Biochemist: What is the target, and how does the starting design sit on it?

Structural biologist: The target is a 2'-5' RNA ligase family protein from a Burkholderiales bacterium, and the design is a 67-residue minibinder. All structures and effects here come from computer prediction, not measurement.

Biochemist: The target sequence is: MSAEAYSFWLVPEAPVEREFGTLVRALAPLFGMPAFAPHATVQGDLDLSADEAESIARELVDGESPLAWRAWGIQWTEHPFRTFFVAFDRADRFHALLERAARLTGTREGLSPFPHLSLAYGSLPVREKIARSRPLAGAVEGRTIRFDRLVVALSGKEIPVGDWRVVATVNLGPDP

The starting binder is: MIKEELRKAYEEFSENSNEDDEEQLKALKKFFSELGLDPDDVEDFWKDNKGFLIRIFFTIAKAYGII

Structural biologist: The binder's fourth helix lays Phe52, Ile56, Thr59, Ile60, Ala63 and Tyr64 along a largely hydrophobic target surface that includes Phe20, Leu23, Ala26, Leu30 and Pro135. Binder Leu35, Leu37 and Phe45 cover the area around target Thr22 and Ala26. Binder Asp44 and Asp48 form salt bridges with target Arg18, and binder Asn49 hydrogen-bonds to target Glu19.

Biochemist: What does p.Arg55Gly do to the binder?

Structural biologist: Predicted affinity falls sharply. The arginine, in the fourth helix, hydrogen-bonds to the backbone of target Pro135, while the mutant has no reliable placement. Glycine removes that bond, but it also favors helices poorly, so a loosened helix may be the real cost.

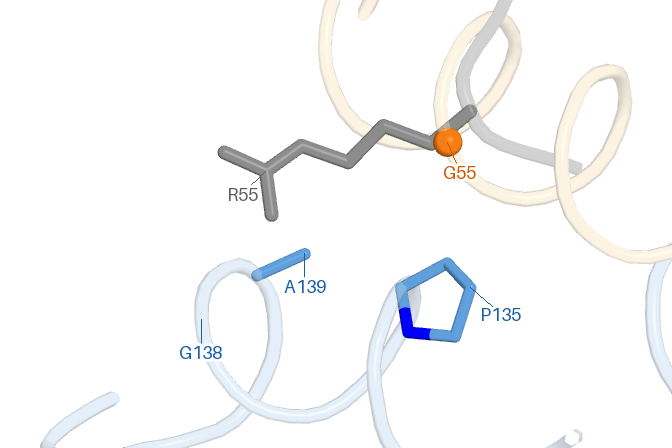
The p.Arg55Gly edit near target Pro135, Gly138 and Ala139, with the old side chain gray, the new one orange and target residues blue. Only one of the repeated predictions is pictured each time, with dashes for its possible hydrogen bonds; the description keeps to bonds found in a majority of the models.

Biochemist: And p.Phe52Ile + p.Arg55Ala?

Structural biologist: This mutant underperforms the starting design in silico, and its position on the target is uncertain. Binder Phe52 normally rests against target Glu19, Phe20 and Ala139, and isoleucine may not fill the ring's space. Alanine also gives up the bond to target Pro135, so the cause is ambiguous.

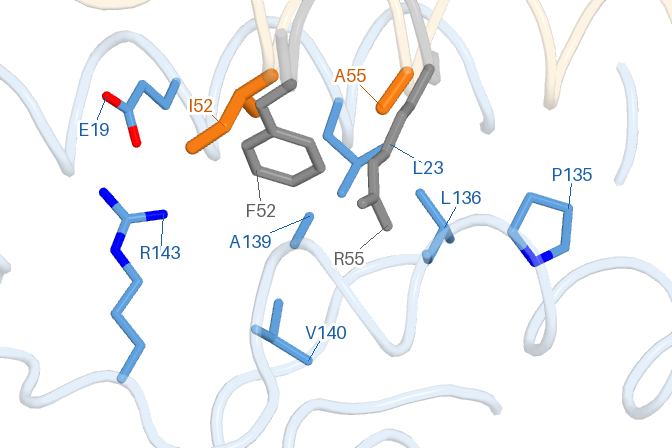
The p.Phe52Ile + p.Arg55Ala edits near target Glu19, Pro135 and Ala139.

Biochemist: How does p.Ala63Phe compare?

Structural biologist: It scores below the starting design. Binder Ala63 nestles against target Leu30 and Arg132, where I infer there is little room for a ring, although the mutant gives no dependable model to check.

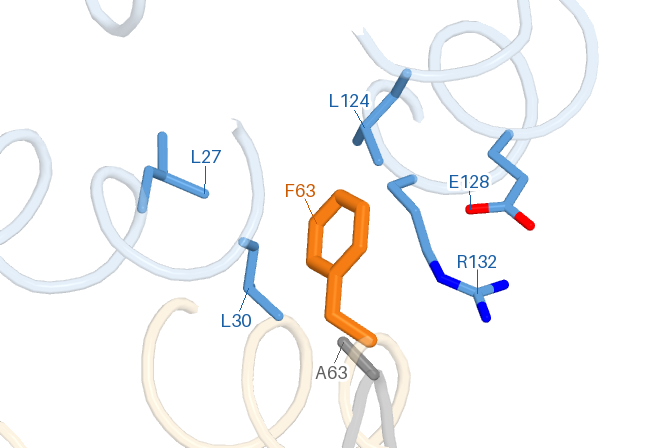
The p.Ala63Phe edit near target Leu27, Leu30 and Arg132.

Biochemist: What about p.Ile60Trp?

Structural biologist: It is expected to hurt badly. Binder Ile60 lies against target Ala26, and no convincing arrangement emerges with tryptophan. Such a bulky group could hold the two helices apart.

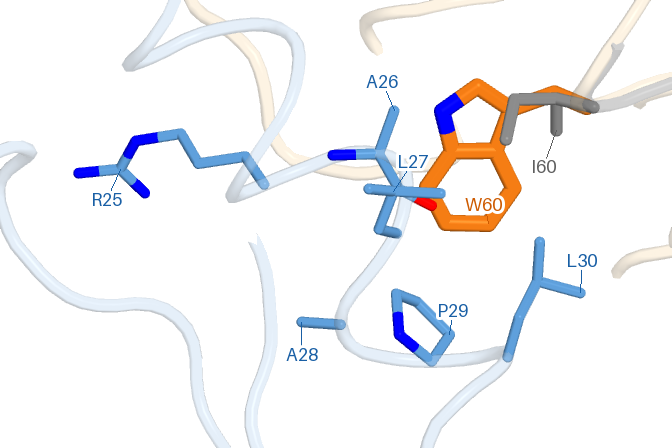
The p.Ile60Trp edit, laid onto the earlier design's pose, near target Ala26, Leu27 and Leu30.

Biochemist: What happens with p.Ile2Leu + p.Thr59Met + p.Lys62Glu?

Structural biologist: Predicted affinity increases greatly, and this becomes the incumbent, the best design so far. Binder Thr59 touches only target Pro135, whereas methionine also reaches Leu27, Arg132 and Leu136. Its long, flexible side chain seems suited to that hydrophobic hollow. Binder Lys62 has no steady partner, but glutamate forms a salt bridge with target Arg132. Binder Phe52 also picks up target Val140, while position 2, in the first helix, has no stable target contact either way. Methionine is a plausible contributor, but no edit is isolated.

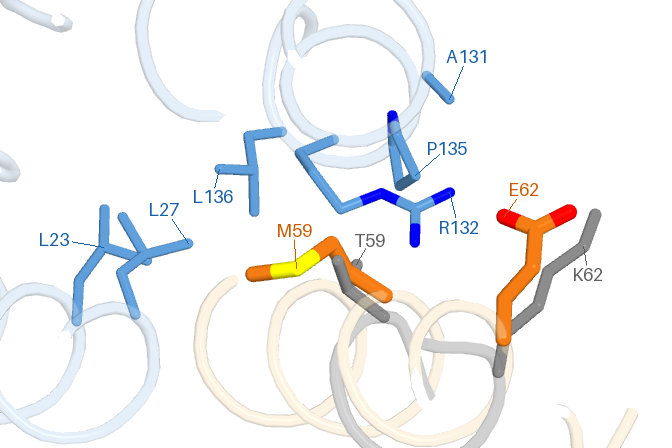
The p.Thr59Met + p.Lys62Glu edits near target Leu27, Arg132, Pro135 and Leu136.

Biochemist: On that background, what of p.Phe32Gln + p.Leu35Ile + p.Glu62Asp?

Structural biologist: The mutant scores far below the incumbent and cannot be placed with confidence. Binder Phe32, in the second helix, has no steady target contact here, so glutamine might disturb the binder's own packing. Isoleucine reshapes the side chain facing target Ala26, and aspartate shortens the one reaching target Arg132. Any of these could matter.

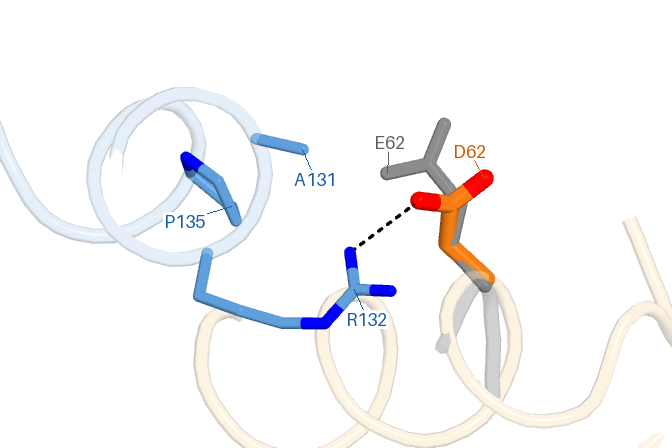
The p.Glu62Asp edit near target Ala131, Arg132 and Pro135.

Biochemist: And p.Ala63Gln alone?

Structural biologist: Predicted affinity decreases steeply, with no trustworthy docking. Glutamine is polar where phenylalanine is hydrophobic, but both are larger than alanine. That suggests a size limit beside target Leu30 and Arg132.

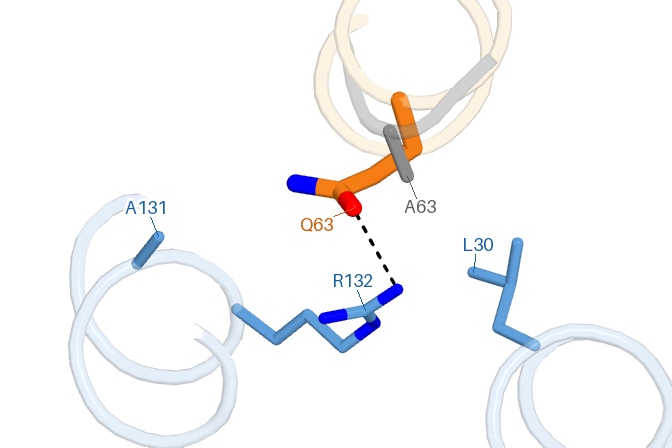
The p.Ala63Gln edit near target Leu30, Ala131 and Arg132.

Biochemist: How does p.Asp44Asn + p.Arg55Asp fare?

Structural biologist: It outperforms the incumbent in silico, and both edits carry forward. Binder residue 44, in the third helix, lies against target Arg18 before and after. Binder Arg55 had contacted target Pro135 and Gly138, while aspartate only grazes Pro135, Leu136 and Ala139. The arginine's hydrogen bond is therefore dispensable here, and its loss alone is a poor explanation for the glycine result. The contacts do not explain this gain.

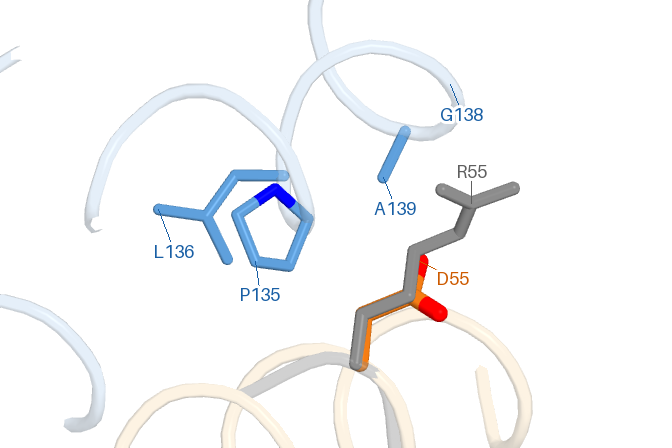
The p.Arg55Asp edit near target Pro135, Leu136, Gly138 and Ala139.

Biochemist: What about p.Asp41Ser + p.Asn44Asp?

Structural biologist: Predicted affinity falls a long way. Binder Asp41 sits against target Arg18, which serine scarcely reaches, while the restored Asp44 keeps its contact there. Farther off, binder Phe52 loses target Val140 and binder Glu62 loses its salt bridge, though binder Met59 gains a backbone hydrogen bond to target Arg132. An acid at 41 may help position the binder, but the reversal at 44 could share the blame.

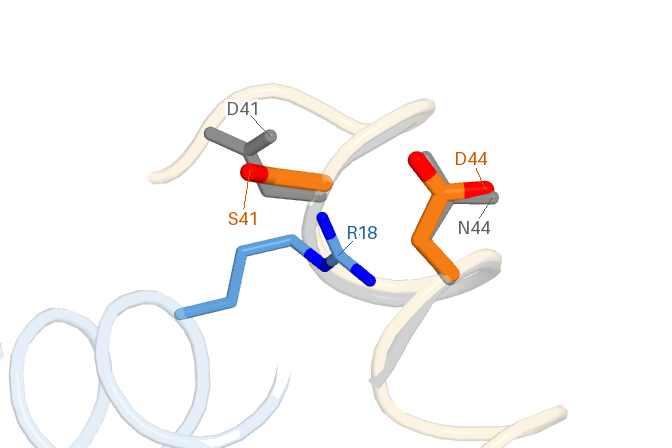
The p.Asp41Ser + p.Asn44Asp edits beside target Arg18.

Biochemist: What is the effect of p.Leu37His + p.Asp41Val + p.Tyr64His?

Structural biologist: The combination is expected to hurt severely, and the model finds no clear placement. Histidines replace binder Leu37, a loop residue against target Thr22 and Arg25, and binder Tyr64, which covers target Leu30. Valine removes an acid beside target Arg18. Polar groups arrive at packing sites and a hydrophobic one at a charged site, so each is suspect.

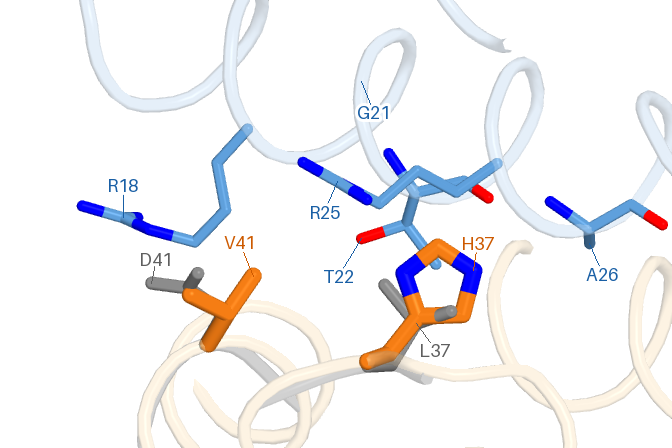
The p.Leu37His + p.Asp41Val edits, laid onto the earlier design's pose, near target Arg18, Thr22 and Arg25.

Biochemist: And p.Met59Glu + p.Ala63Gly + p.Tyr64Ser?

Structural biologist: It underperforms heavily in silico, leaving the complex poorly defined. Glutamate would put a charge where binder Met59 meets target Leu27 and Leu136. Glycine and serine would remove much of the cover on target Leu30. Together they probably dismantle this end of the interface.

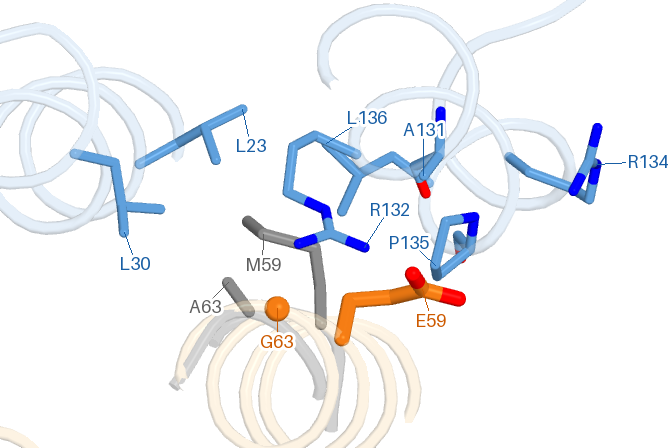
The p.Met59Glu + p.Ala63Gly edits, laid onto the earlier design's pose, near target Leu30, Arg132 and Leu136.

Biochemist: Where does p.Asp55Met + p.Ile56Arg + p.Ile60Leu land?

Structural biologist: Far below the incumbent, without a credible bound model. Binder Ile56 contacts target Leu23, and burying an arginine there is likely costly. However, the mutant also changes the lightly engaged binder position 55 and the side chain facing target Ala26, so that remains an inference.

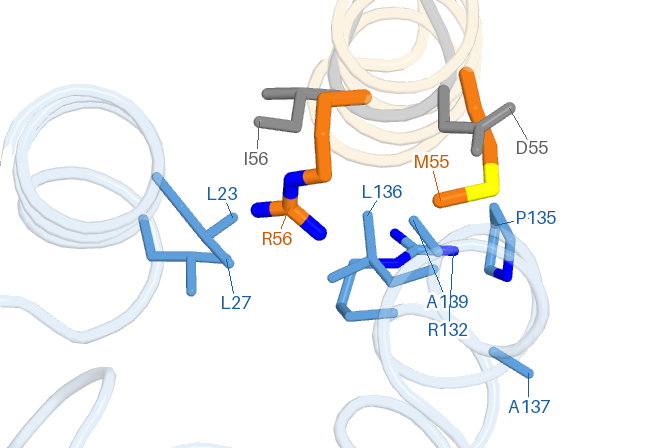
The p.Asp55Met + p.Ile56Arg edits, laid onto the earlier design's pose, near target Leu23, Pro135 and Leu136.

Biochemist: What does p.Phe52Ile + p.Met59Phe do?

Structural biologist: Predicted affinity decreases greatly, and the binder's position becomes uncertain. Both sites stay hydrophobic, so shape may be the issue. Isoleucine lacks the ring that spans target Phe20, Ala139 and Val140, while phenylalanine may be too rigid for the hollow between target Leu27 and Leu136.

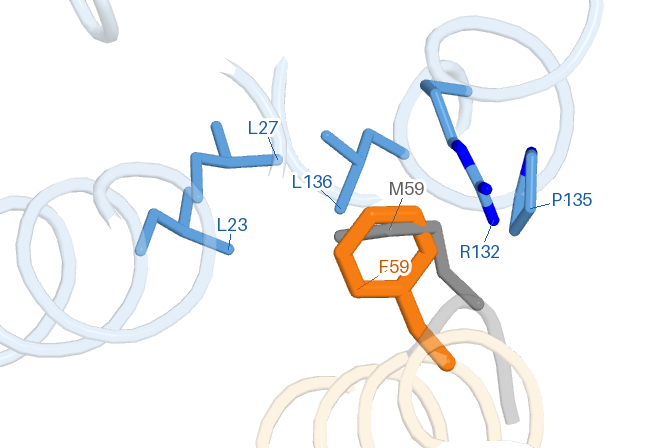
The p.Met59Phe edit near target Leu27, Arg132, Pro135 and Leu136.

Biochemist: And p.Leu35Val + p.Phe52Ile + p.Met59Phe?

Structural biologist: This also scores far below the incumbent, with no settled placement. Valine shortens the binder side chain against target Ala26, but the other two edits already fare badly without it, so we learn little about valine itself.

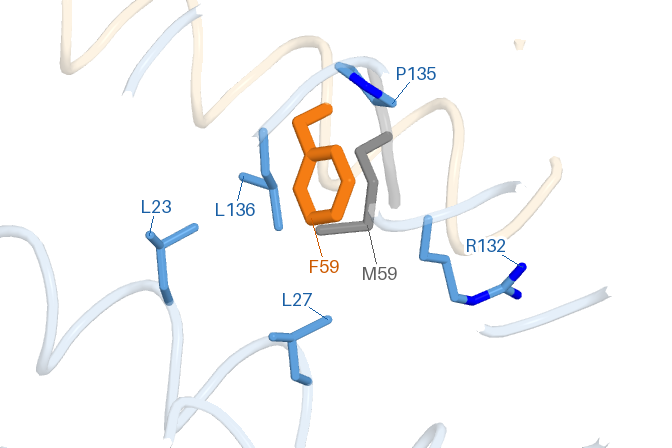
The p.Met59Phe edit in this mutant, near target Leu23, Leu27 and Leu136.

Biochemist: What about p.Leu37Val?

Structural biologist: Predicted affinity rises, making this the incumbent. Valine keeps leucine's contacts with target Thr22 and Arg25. The smaller side chain might seat the binder's loop better, but the contacts show no clear reason. Binder Glu62 loses its salt bridge to target Arg132, so that pairing appears optional.

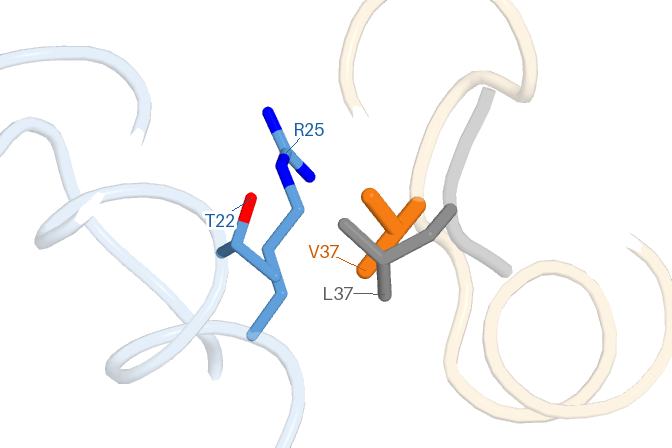
The p.Leu37Val edit beside target Thr22 and Arg25.

Biochemist: How does p.Phe45Ile do?

Structural biologist: It underperforms the incumbent in silico. Binder Phe45, in the third helix, lies across target Glu19 and Thr22. Isoleucine keeps both and adds target Arg18, while binder Ile60 gains target Leu27. The flat ring may simply fit better, and touching more residues does not guarantee a better prediction.

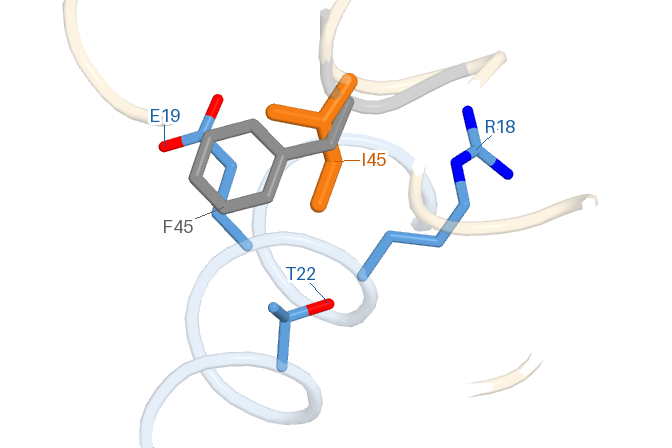
The p.Phe45Ile edit near target Arg18, Glu19 and Thr22.

Biochemist: Which design is best overall?

Structural biologist: The one carrying p.Ile2Leu + p.Leu37Val + p.Asp44Asn + p.Arg55Asp + p.Thr59Met + p.Lys62Glu. It scores far above the start, with a confidently modelled interface.

Its sequence is: MLKEELRKAYEEFSENSNEDDEEQLKALKKFFSELGVDPDDVENFWKDNKGFLIDIFFMIAEAYGII

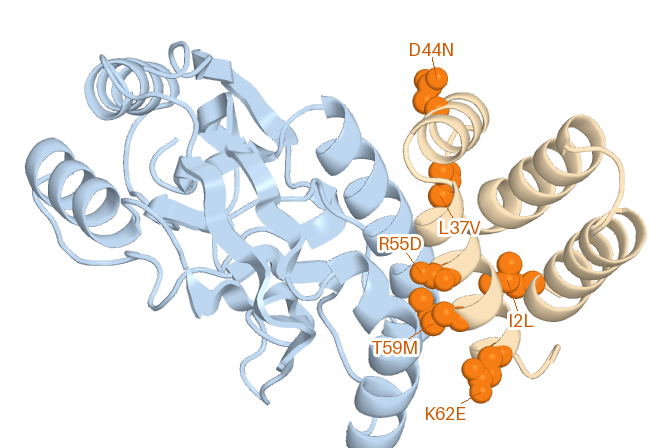
The whole final complex, with the target pale blue, the binder pale orange and side chains that differ from the start as orange spheres.

Biochemist: So what does this target want from a binder?

Structural biologist: The predictions favor a closely fitted hydrophobic face on the binder's fourth helix. It has a ring at 52 against target Phe20 and Val140, isoleucines at 56 and 60 against target Leu23 and Ala26, and flexible methionine at 59 between target Leu27 and Leu136. Small Ala63 and aromatic Tyr64 cover target Leu30. Alongside, they favor binder Phe45 and a compact Val37 near target Thr22.

At the polar edge, the preferred model has binder Asp41 and Asp48 pairing with target Arg18, neutral Asn44 beside them, and Asn49 bonding to target Glu19. Binder positions 55 and 62 need not keep their polar bonds.

The predictions argue against larger side chains at binder position 63, tryptophan at 60, glycine at 55 and isoleucine at 45. Charges at 56 or 59, a ring at 59, and losing Phe52 or Asp41 also look unfavorable, though that evidence comes only from combined edits.